Side-chain preferences of a minibinder against an archaeal Mrr domain protein

A phenylalanine projected from a helix at the chosen site, with an asparagine one turn before it and a tyrosine and an arginine one turn after. The target bearing it was a restriction endonuclease type IV Mrr domain-containing protein from Heimdallarchaeum, possibly represented by a single domain. Nothing was tested at the bench, and all structures and effects on binding were computed.

Target sequence: MRPMEAKQVLRDQFNERKLNISENVRIRMGRKDYRVDFYLKDYKIGIITLDWNRTIPVSKILQLERVKQALKLKKLILVCNSISENAKEFLTYRNQINIQVVHSSEIEKLERKIDDFVS

Starting minibinder, 79 residues: NSEEELEKARRQLLEIAEKGMIAAVKVIEKTKDPEDALRAYRLMEAIYERFKNDEDFDAEGYKELMKEMKKKLIEVINQ

This is the structural model for those sequences.
Amino acid sequence: MRPMEAKQVLRDQFNERKLNISENVRIRMGRKDYRVDFYLKDYKIGIITLDWNRTIPVSKILQLERVKQALKLKKLILVCNSISENAKEFLTYRNQINIQVVHSSEIEKLERKIDDFVS
Amino acid sequence: NSEEELEKARRQLLEIAEKGMIAAVKVIEKTKDPEDALRAYRLMEAIYERFKNDEDFDAEGYKELMKEMKKKLIEVINQ
Repeated sequence: MRPMEAKQVLRDQFNERKLNISENVRIRMGRKDYRVDFYLKDYKIGIITLDWNRTIPVSKILQLERVKQALKLKKLILVCNSISENAKEFLTYRNQINIQVVHSSEIEKLERKIDDFVS
Repeated sequence: NSEEELEKARRQLLEIAEKGMIAAVKVIEKTKDPEDALRAYRLMEAIYERFKNDEDFDAEGYKELMKEMKKKLIEVINQ
């Protein structure tokens, strides 16, 4: 399943559950704009989908940390194809960072995590 | 071609820099030796200065990480 398809699955689930969501929330940080695809305001959960063919580098993880801080999120979820080995090591080492990576083929894990948080 | 080779080399250097940054962060957070912590922090500074103008390098995000590591460095020094 591609990240774009996983995004549609999540949208359908959120609508079915009638969750209060904001889509495509934009944040300007410095000279760049960032987009959070889903924002669950009541739970302070942000979800970003990245449909990249290449692996996600550490520099992107650093950008996501800033997004999480700017929106004061409790959790930021990155849905993507894969992250680099350096990015995996960085996230594992800094486990106080509430950035979770979900491979788009594993969207069921995300659905269960969100169900746990909103229940 | 030579443009592809230069781009590959540049990305390889960035990956090496990322590994160095991760190692430095681990040292600063784990060590009780102020000199080890300072040496690791100076490595982070050298990486920043080398790559701050590279379009694939998030200089702003890296600088925020350096601020966090500087706080931890001060804690090690004052320990």

The binder's first helix lay against that phenylalanine, Phe90, and against target Asn86, Glu89 and Tyr93. Its third helix and the preceding loop reached target Gln63, Arg66, Phe90 and Arg94. Every mutation below was made in the binder, and each mutant was compared with the reference, the best design up to that point.

Glu15Asp, in the first helix, was predicted to be neutral. Glu15 had hydrogen-bonded to target Asn86 through its backbone, whereas Asp15 did so through its side chain. One polar link apparently substituted for the other, and the starting design remained the reference.

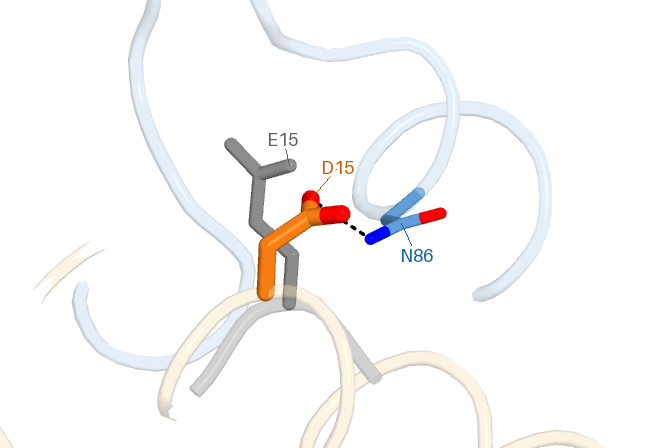
Glu15Asp beside target Asn86, with the old side chain in gray, the new one in orange and the target's residues in blue. In every panel, a dashed line is a polar contact in that particular model; a bond that most other predictions lack is treated as absent in the text.

Ile22Glu was computed to be unfavorable. In the middle of the first helix, Ile22 had rested against target Asn86, Glu89 and Phe90, while the mutant could not be placed on the target with confidence. A carboxylate was probably a poor substitute between an aromatic ring and another acid. Isoleucine was retained.

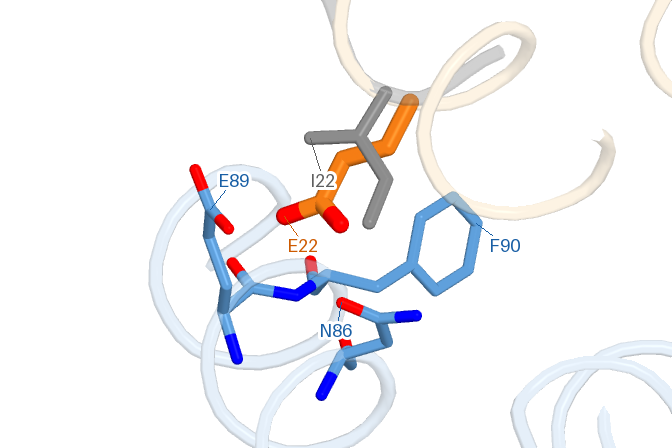
Ile22Glu, overlaid on the earlier design's pose, with target Asn86, Glu89 and Phe90.

Leu65Phe, in the third helix, was expected to give a stronger binder. Leu65 had touched target Phe90, and the phenylalanine lay against target Leu62 instead. The surrounding interface also adjusted: binder Met21 moved its contact from target Phe90 to Val58, and Val25 left target Tyr93. In the binder's loop, Asp56 gained a salt bridge with target Arg54 and the Asp58 backbone a hydrogen bond to target Ser59. The larger ring may have filled the nonpolar space between the proteins more completely. This mutant became the reference.

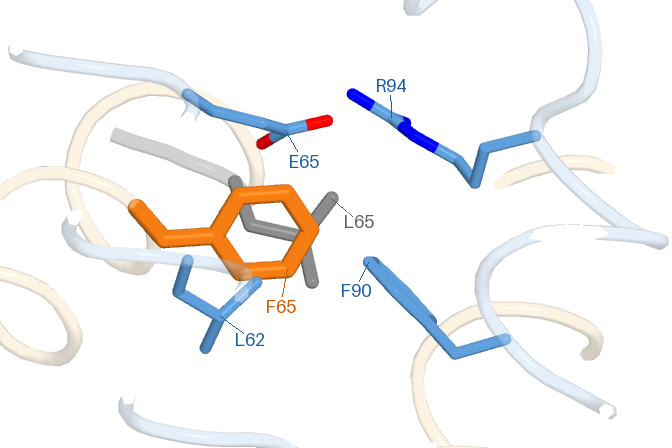
Leu65Phe among target Leu62, Glu65, Phe90 and Arg94.

Glu29Asp, late in the first helix, left predicted binding essentially unchanged. Glu29 had made a hydrogen bond to target Tyr93 and a salt bridge with Arg94. The shorter aspartate kept the hydrogen bond and leaned on the tyrosine, but no longer paired with the arginine. That salt bridge therefore seemed dispensable, although the mutation offered no advantage and was not kept.

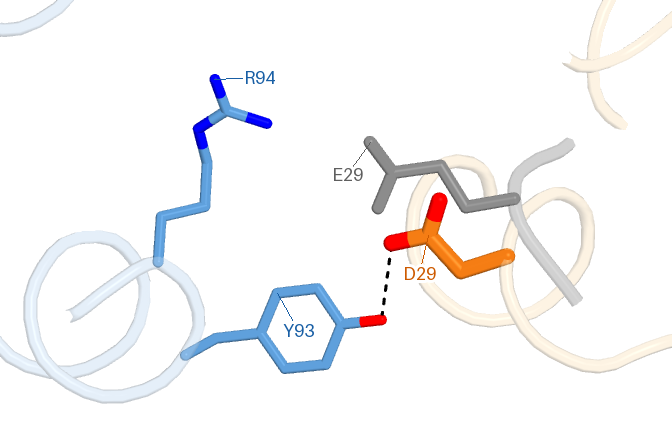
Glu29Asp with target Tyr93 and Arg94.

Phe65Asp was predicted to be strongly deleterious. The ring's contact with target Leu62 was given up, and no reliable binding arrangement emerged. Aspartate would cover little of this nonpolar surface and would be costly to strip of water, which plausibly accounted for the result. Phe65 stayed.

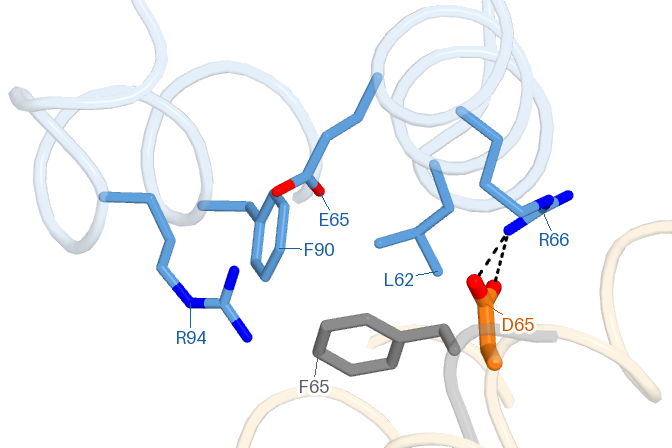
Phe65Asp with target Leu62, Glu65, Arg66, Phe90 and Arg94.

Arg11Val was expected to yield a weaker binder. Early in the first helix, Arg11 had only grazed target Arg54, and valine made no consistent contact. Farther away, binder Asp58 lost its interactions with target Ser59 and Lys60. The local contacts did not explain the outcome, since parting two positive charges would ordinarily help; valine's poor fit to helices was one possible cause. The mutation was discarded.

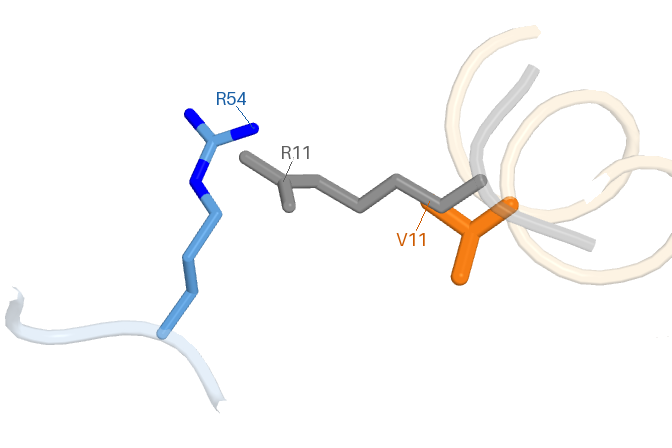
Arg11Val near target Arg54.

For Phe65Arg, the computed effect was highly unfavorable. Where phenylalanine had met target Leu62, arginine found no lasting partner, and the binder adopted a different pose. Taken with the aspartate mutant, this suggested that neither charge could replace the nonpolar ring. The reference was unchanged.

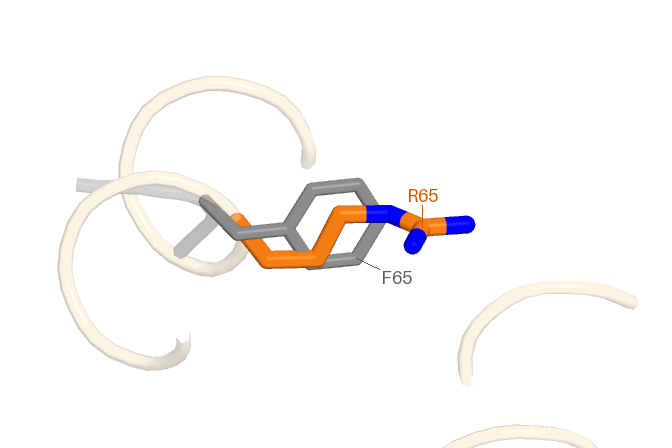
Phe65Arg, with the old binder overlaid on the new pose and no target residue near enough to be drawn.

Phe65Trp was expected to produce a much weaker binder. Although tryptophan preserved the aromatic character of the residue that had lain on target Leu62, the complex could not be modelled with confidence. Hydrophobicity alone was evidently insufficient, and the space may have accommodated a phenyl ring but not the broader indole. Phenylalanine was again retained.

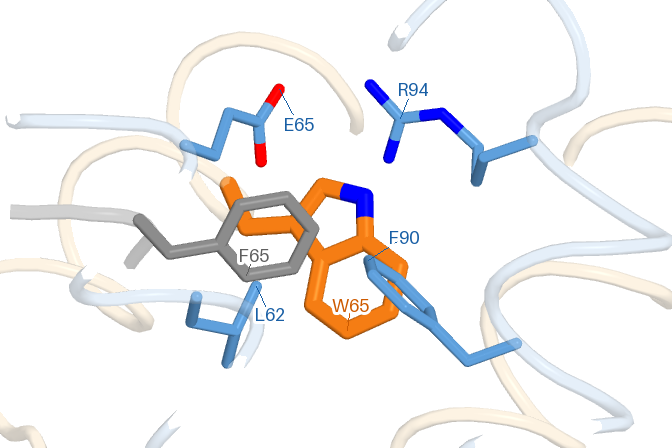
Phe65Trp with target Leu62, Glu65, Phe90 and Arg94.

Ile22Tyr was predicted to be severely deleterious. Ile22 had been seated on target Asn86 and Phe90 in the reference, and with tyrosine there was no dependable pose. The long ring and its hydroxyl probably could not fit where the two helices approached each other. Like glutamate, it lacked the compact, wholly nonpolar shape of isoleucine, and it was rejected.

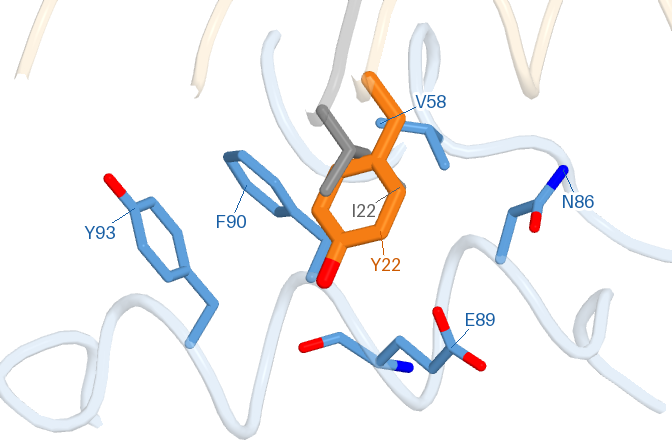
Ile22Tyr with target Val58, Asn86, Glu89, Phe90 and Tyr93.

Glu18Asn, also in the first helix, was computed to be very unfavorable. Glu18 had lain between target Val58 and Asn86 and accepted a hydrogen bond from the Val58 backbone. The mutant's placement was uncertain. A backbone amide near the start of a helix is a good partner for a carboxylate, and asparagine, shorter and uncharged, presumably could not serve it as well. Glu18 was kept.

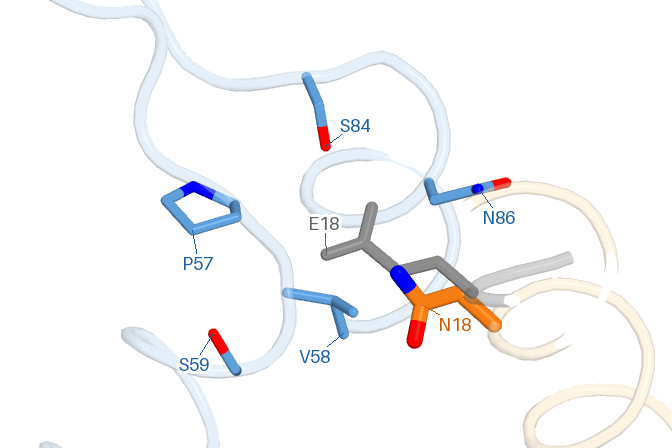
Glu18Asn with target Pro57, Val58, Ser59, Ser84 and Asn86.

Gly61Ala, in the third helix, was predicted to be beneficial. Glycine had scarcely reached target Leu62 and Gln63, whereas the added methyl group nestled against both. Binder Met21 also regained target Phe90, while the salt bridge from Asp58 to target Lys60 was lost. Alanine probably filled a small gap, and it may also have steadied the helix, as it often does in place of glycine. The new reference carried Leu65Phe+Gly61Ala.

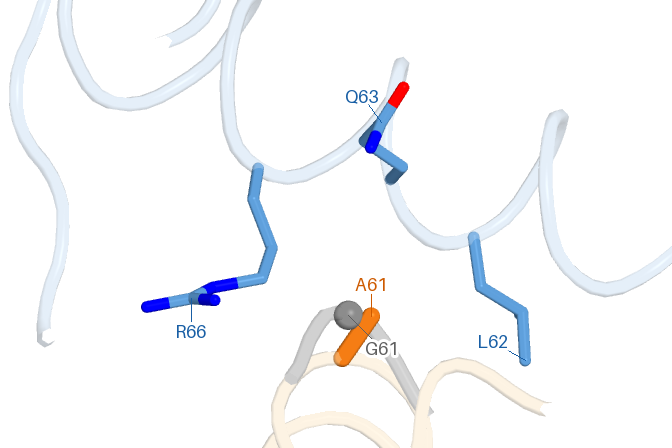
Gly61Ala facing target Leu62, Gln63 and Arg66.

Glu18Lys was expected to make a far weaker binder. In this reference, Glu18 touched target Val58 and Asn86 and hydrogen-bonded to the latter; with lysine, no trustworthy pose was obtained. Lysine had ample length but could not accept a hydrogen bond. Together with the asparagine result, this pointed to a need for the carboxylate, perhaps at glutamate's particular reach. The mutant was set aside.

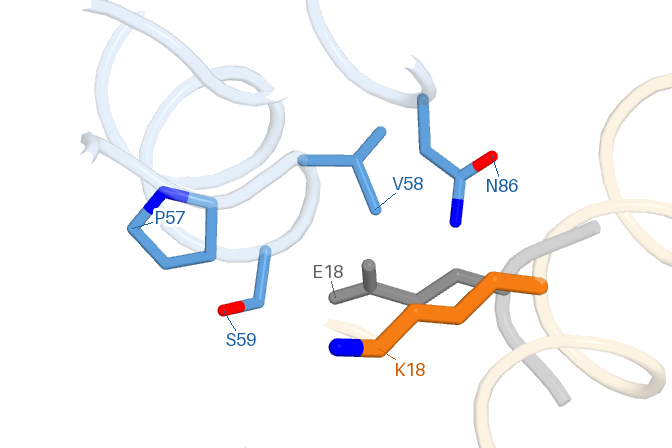
Glu18Lys with target Pro57, Val58, Ser59 and Asn86.

Glu15Asp, made in the Leu65Phe+Gly61Ala reference, was again predicted to be neutral. The backbone hydrogen bond to target Asn86 persisted, and the aspartate side chain added its own. The extra bond brought no evident gain, possibly because it merely replaced one to water, and the mutation was not adopted.

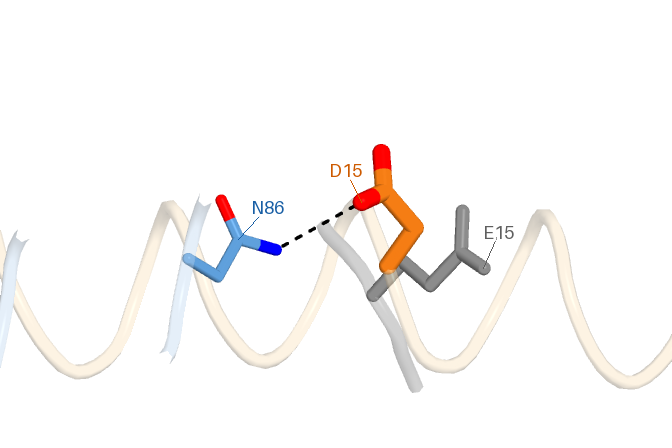
Glu15Asp next to target Asn86.

Asp58Glu, in the loop before the third helix, was computed to be favorable. Asp58 had formed a salt bridge with target Lys32, touched Ser59 and hydrogen-bonded to Gln63. Glutamate preserved these interactions and added a salt bridge with target Lys60, a hydrogen bond from its backbone to Ser59, and close packing against Lys60 and Gln63. The additional methylene seemed to let the same charge engage both lysines at once. The reference became Leu65Phe+Gly61Ala+Asp58Glu.

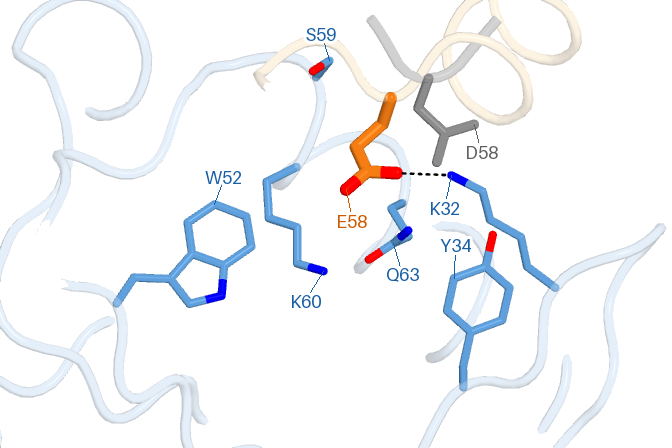
Asp58Glu with target Lys32, Tyr34, Trp52, Ser59, Lys60 and Gln63.

Ile22Glu was predicted to be deleterious in this background too. Isoleucine had packed against target Asn86, Glu89 and Phe90. This time the mutant could be placed, with Glu22 still touching Asn86 and Phe90 but bringing its charge close to Glu89. Binder Glu18 also exchanged its hydrogen bond to target Asn86 for one to the Ser59 backbone. The arrangement supported the earlier inference of repulsion and a poorly solvated charge, and Ile22 remained.

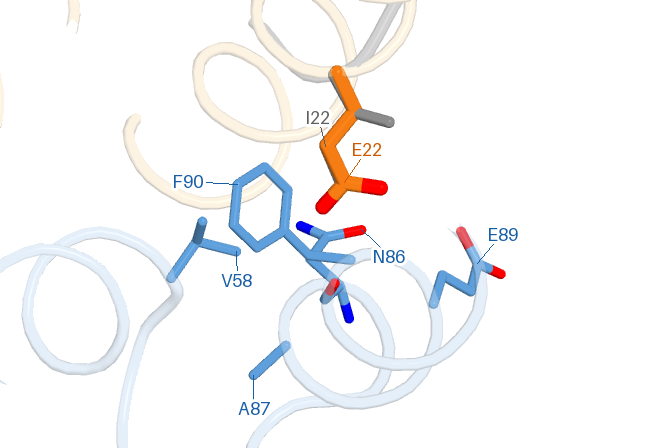
Ile22Glu with target Val58, Asn86, Ala87, Glu89 and Phe90.

Glu15Asp had no appreciable computed effect on the triple mutant. As before, aspartate supplemented the backbone hydrogen bond to target Asn86 with one from its side chain. The position appeared indifferent to the length of the acid, and the reference kept glutamate.

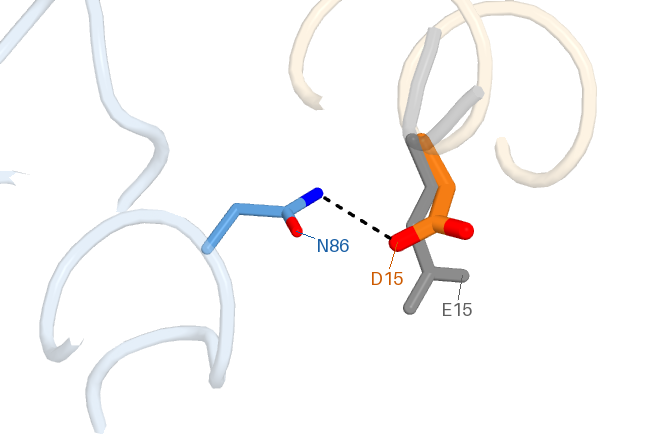
Glu15Asp and target Asn86.

Phe51Met, in the second helix, was predicted to be neutral. Neither side chain made sustained contact with the target, although binder Asp56 now packed against target Arg54. Exchanging nonpolar residues away from the interface seemed to be tolerated, but the change was not carried forward.

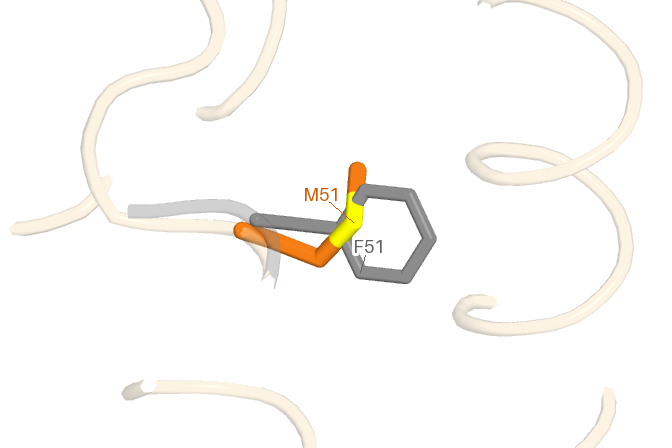
Phe51Met, with no target residue close enough to be shown.

Asp33Asn, in the loop after the first helix, was expected to give neither a stronger nor a weaker binder. Both residues stood clear of the target, and the only new contact was again that of binder Asp56 with target Arg54. A charge at this position probably mattered little to the interface, and the reference stood.

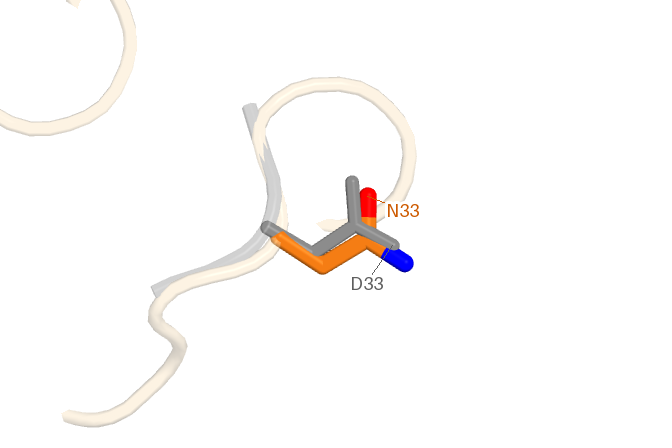
Asp33Asn, with no target residue within drawing range.

The best design overall was Leu65Phe+Gly61Ala+Asp58Glu, which was expected to be a much stronger binder than the starting protein. Its interface was modelled with confidence, and in it Phe65 touched target Phe90 and Arg94 as well as Leu62.

Final sequence: NSEEELEKARRQLLEIAEKGMIAAVKVIEKTKDPEDALRAYRLMEAIYERFKNDEDFEAEAYKEFMKEMKKKLIEVINQ

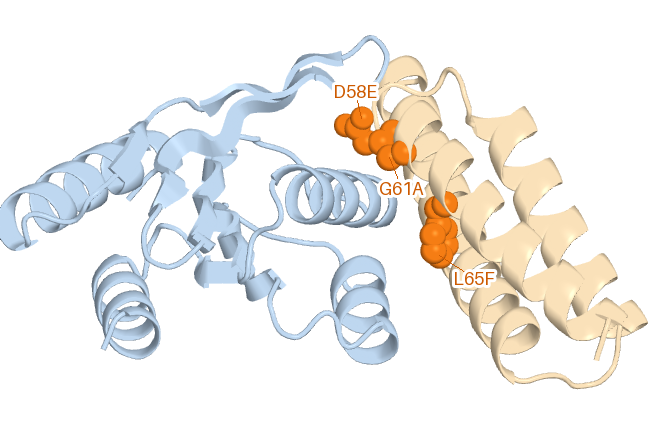
The final complex, with the target in pale blue, the binder in pale orange and the side chains that differ from the start as orange spheres.

The predictions favored closely fitted nonpolar side chains over target Leu62 and Phe90: phenylalanine at binder position 65, isoleucine at 22, and alanine rather than glycine at 61. Around these, they favored glutamate at 18, against target Val58 and Asn86, and at 58, where it could reach target Lys32 and Lys60. Arginine was preferred to valine at 11 for reasons that remained unclear. Either acid served at 15 and 29, and the conservative changes at 33 and 51 made no predicted difference.

The computed penalties indicated what to avoid: either charge or a tryptophan at binder position 65, an acid or a tyrosine at 22, and asparagine or lysine at 18. On this evidence, the target favored nonpolar side chains sized to the available space, bordered by acids long enough to meet its lysines and hydrogen-bond donors.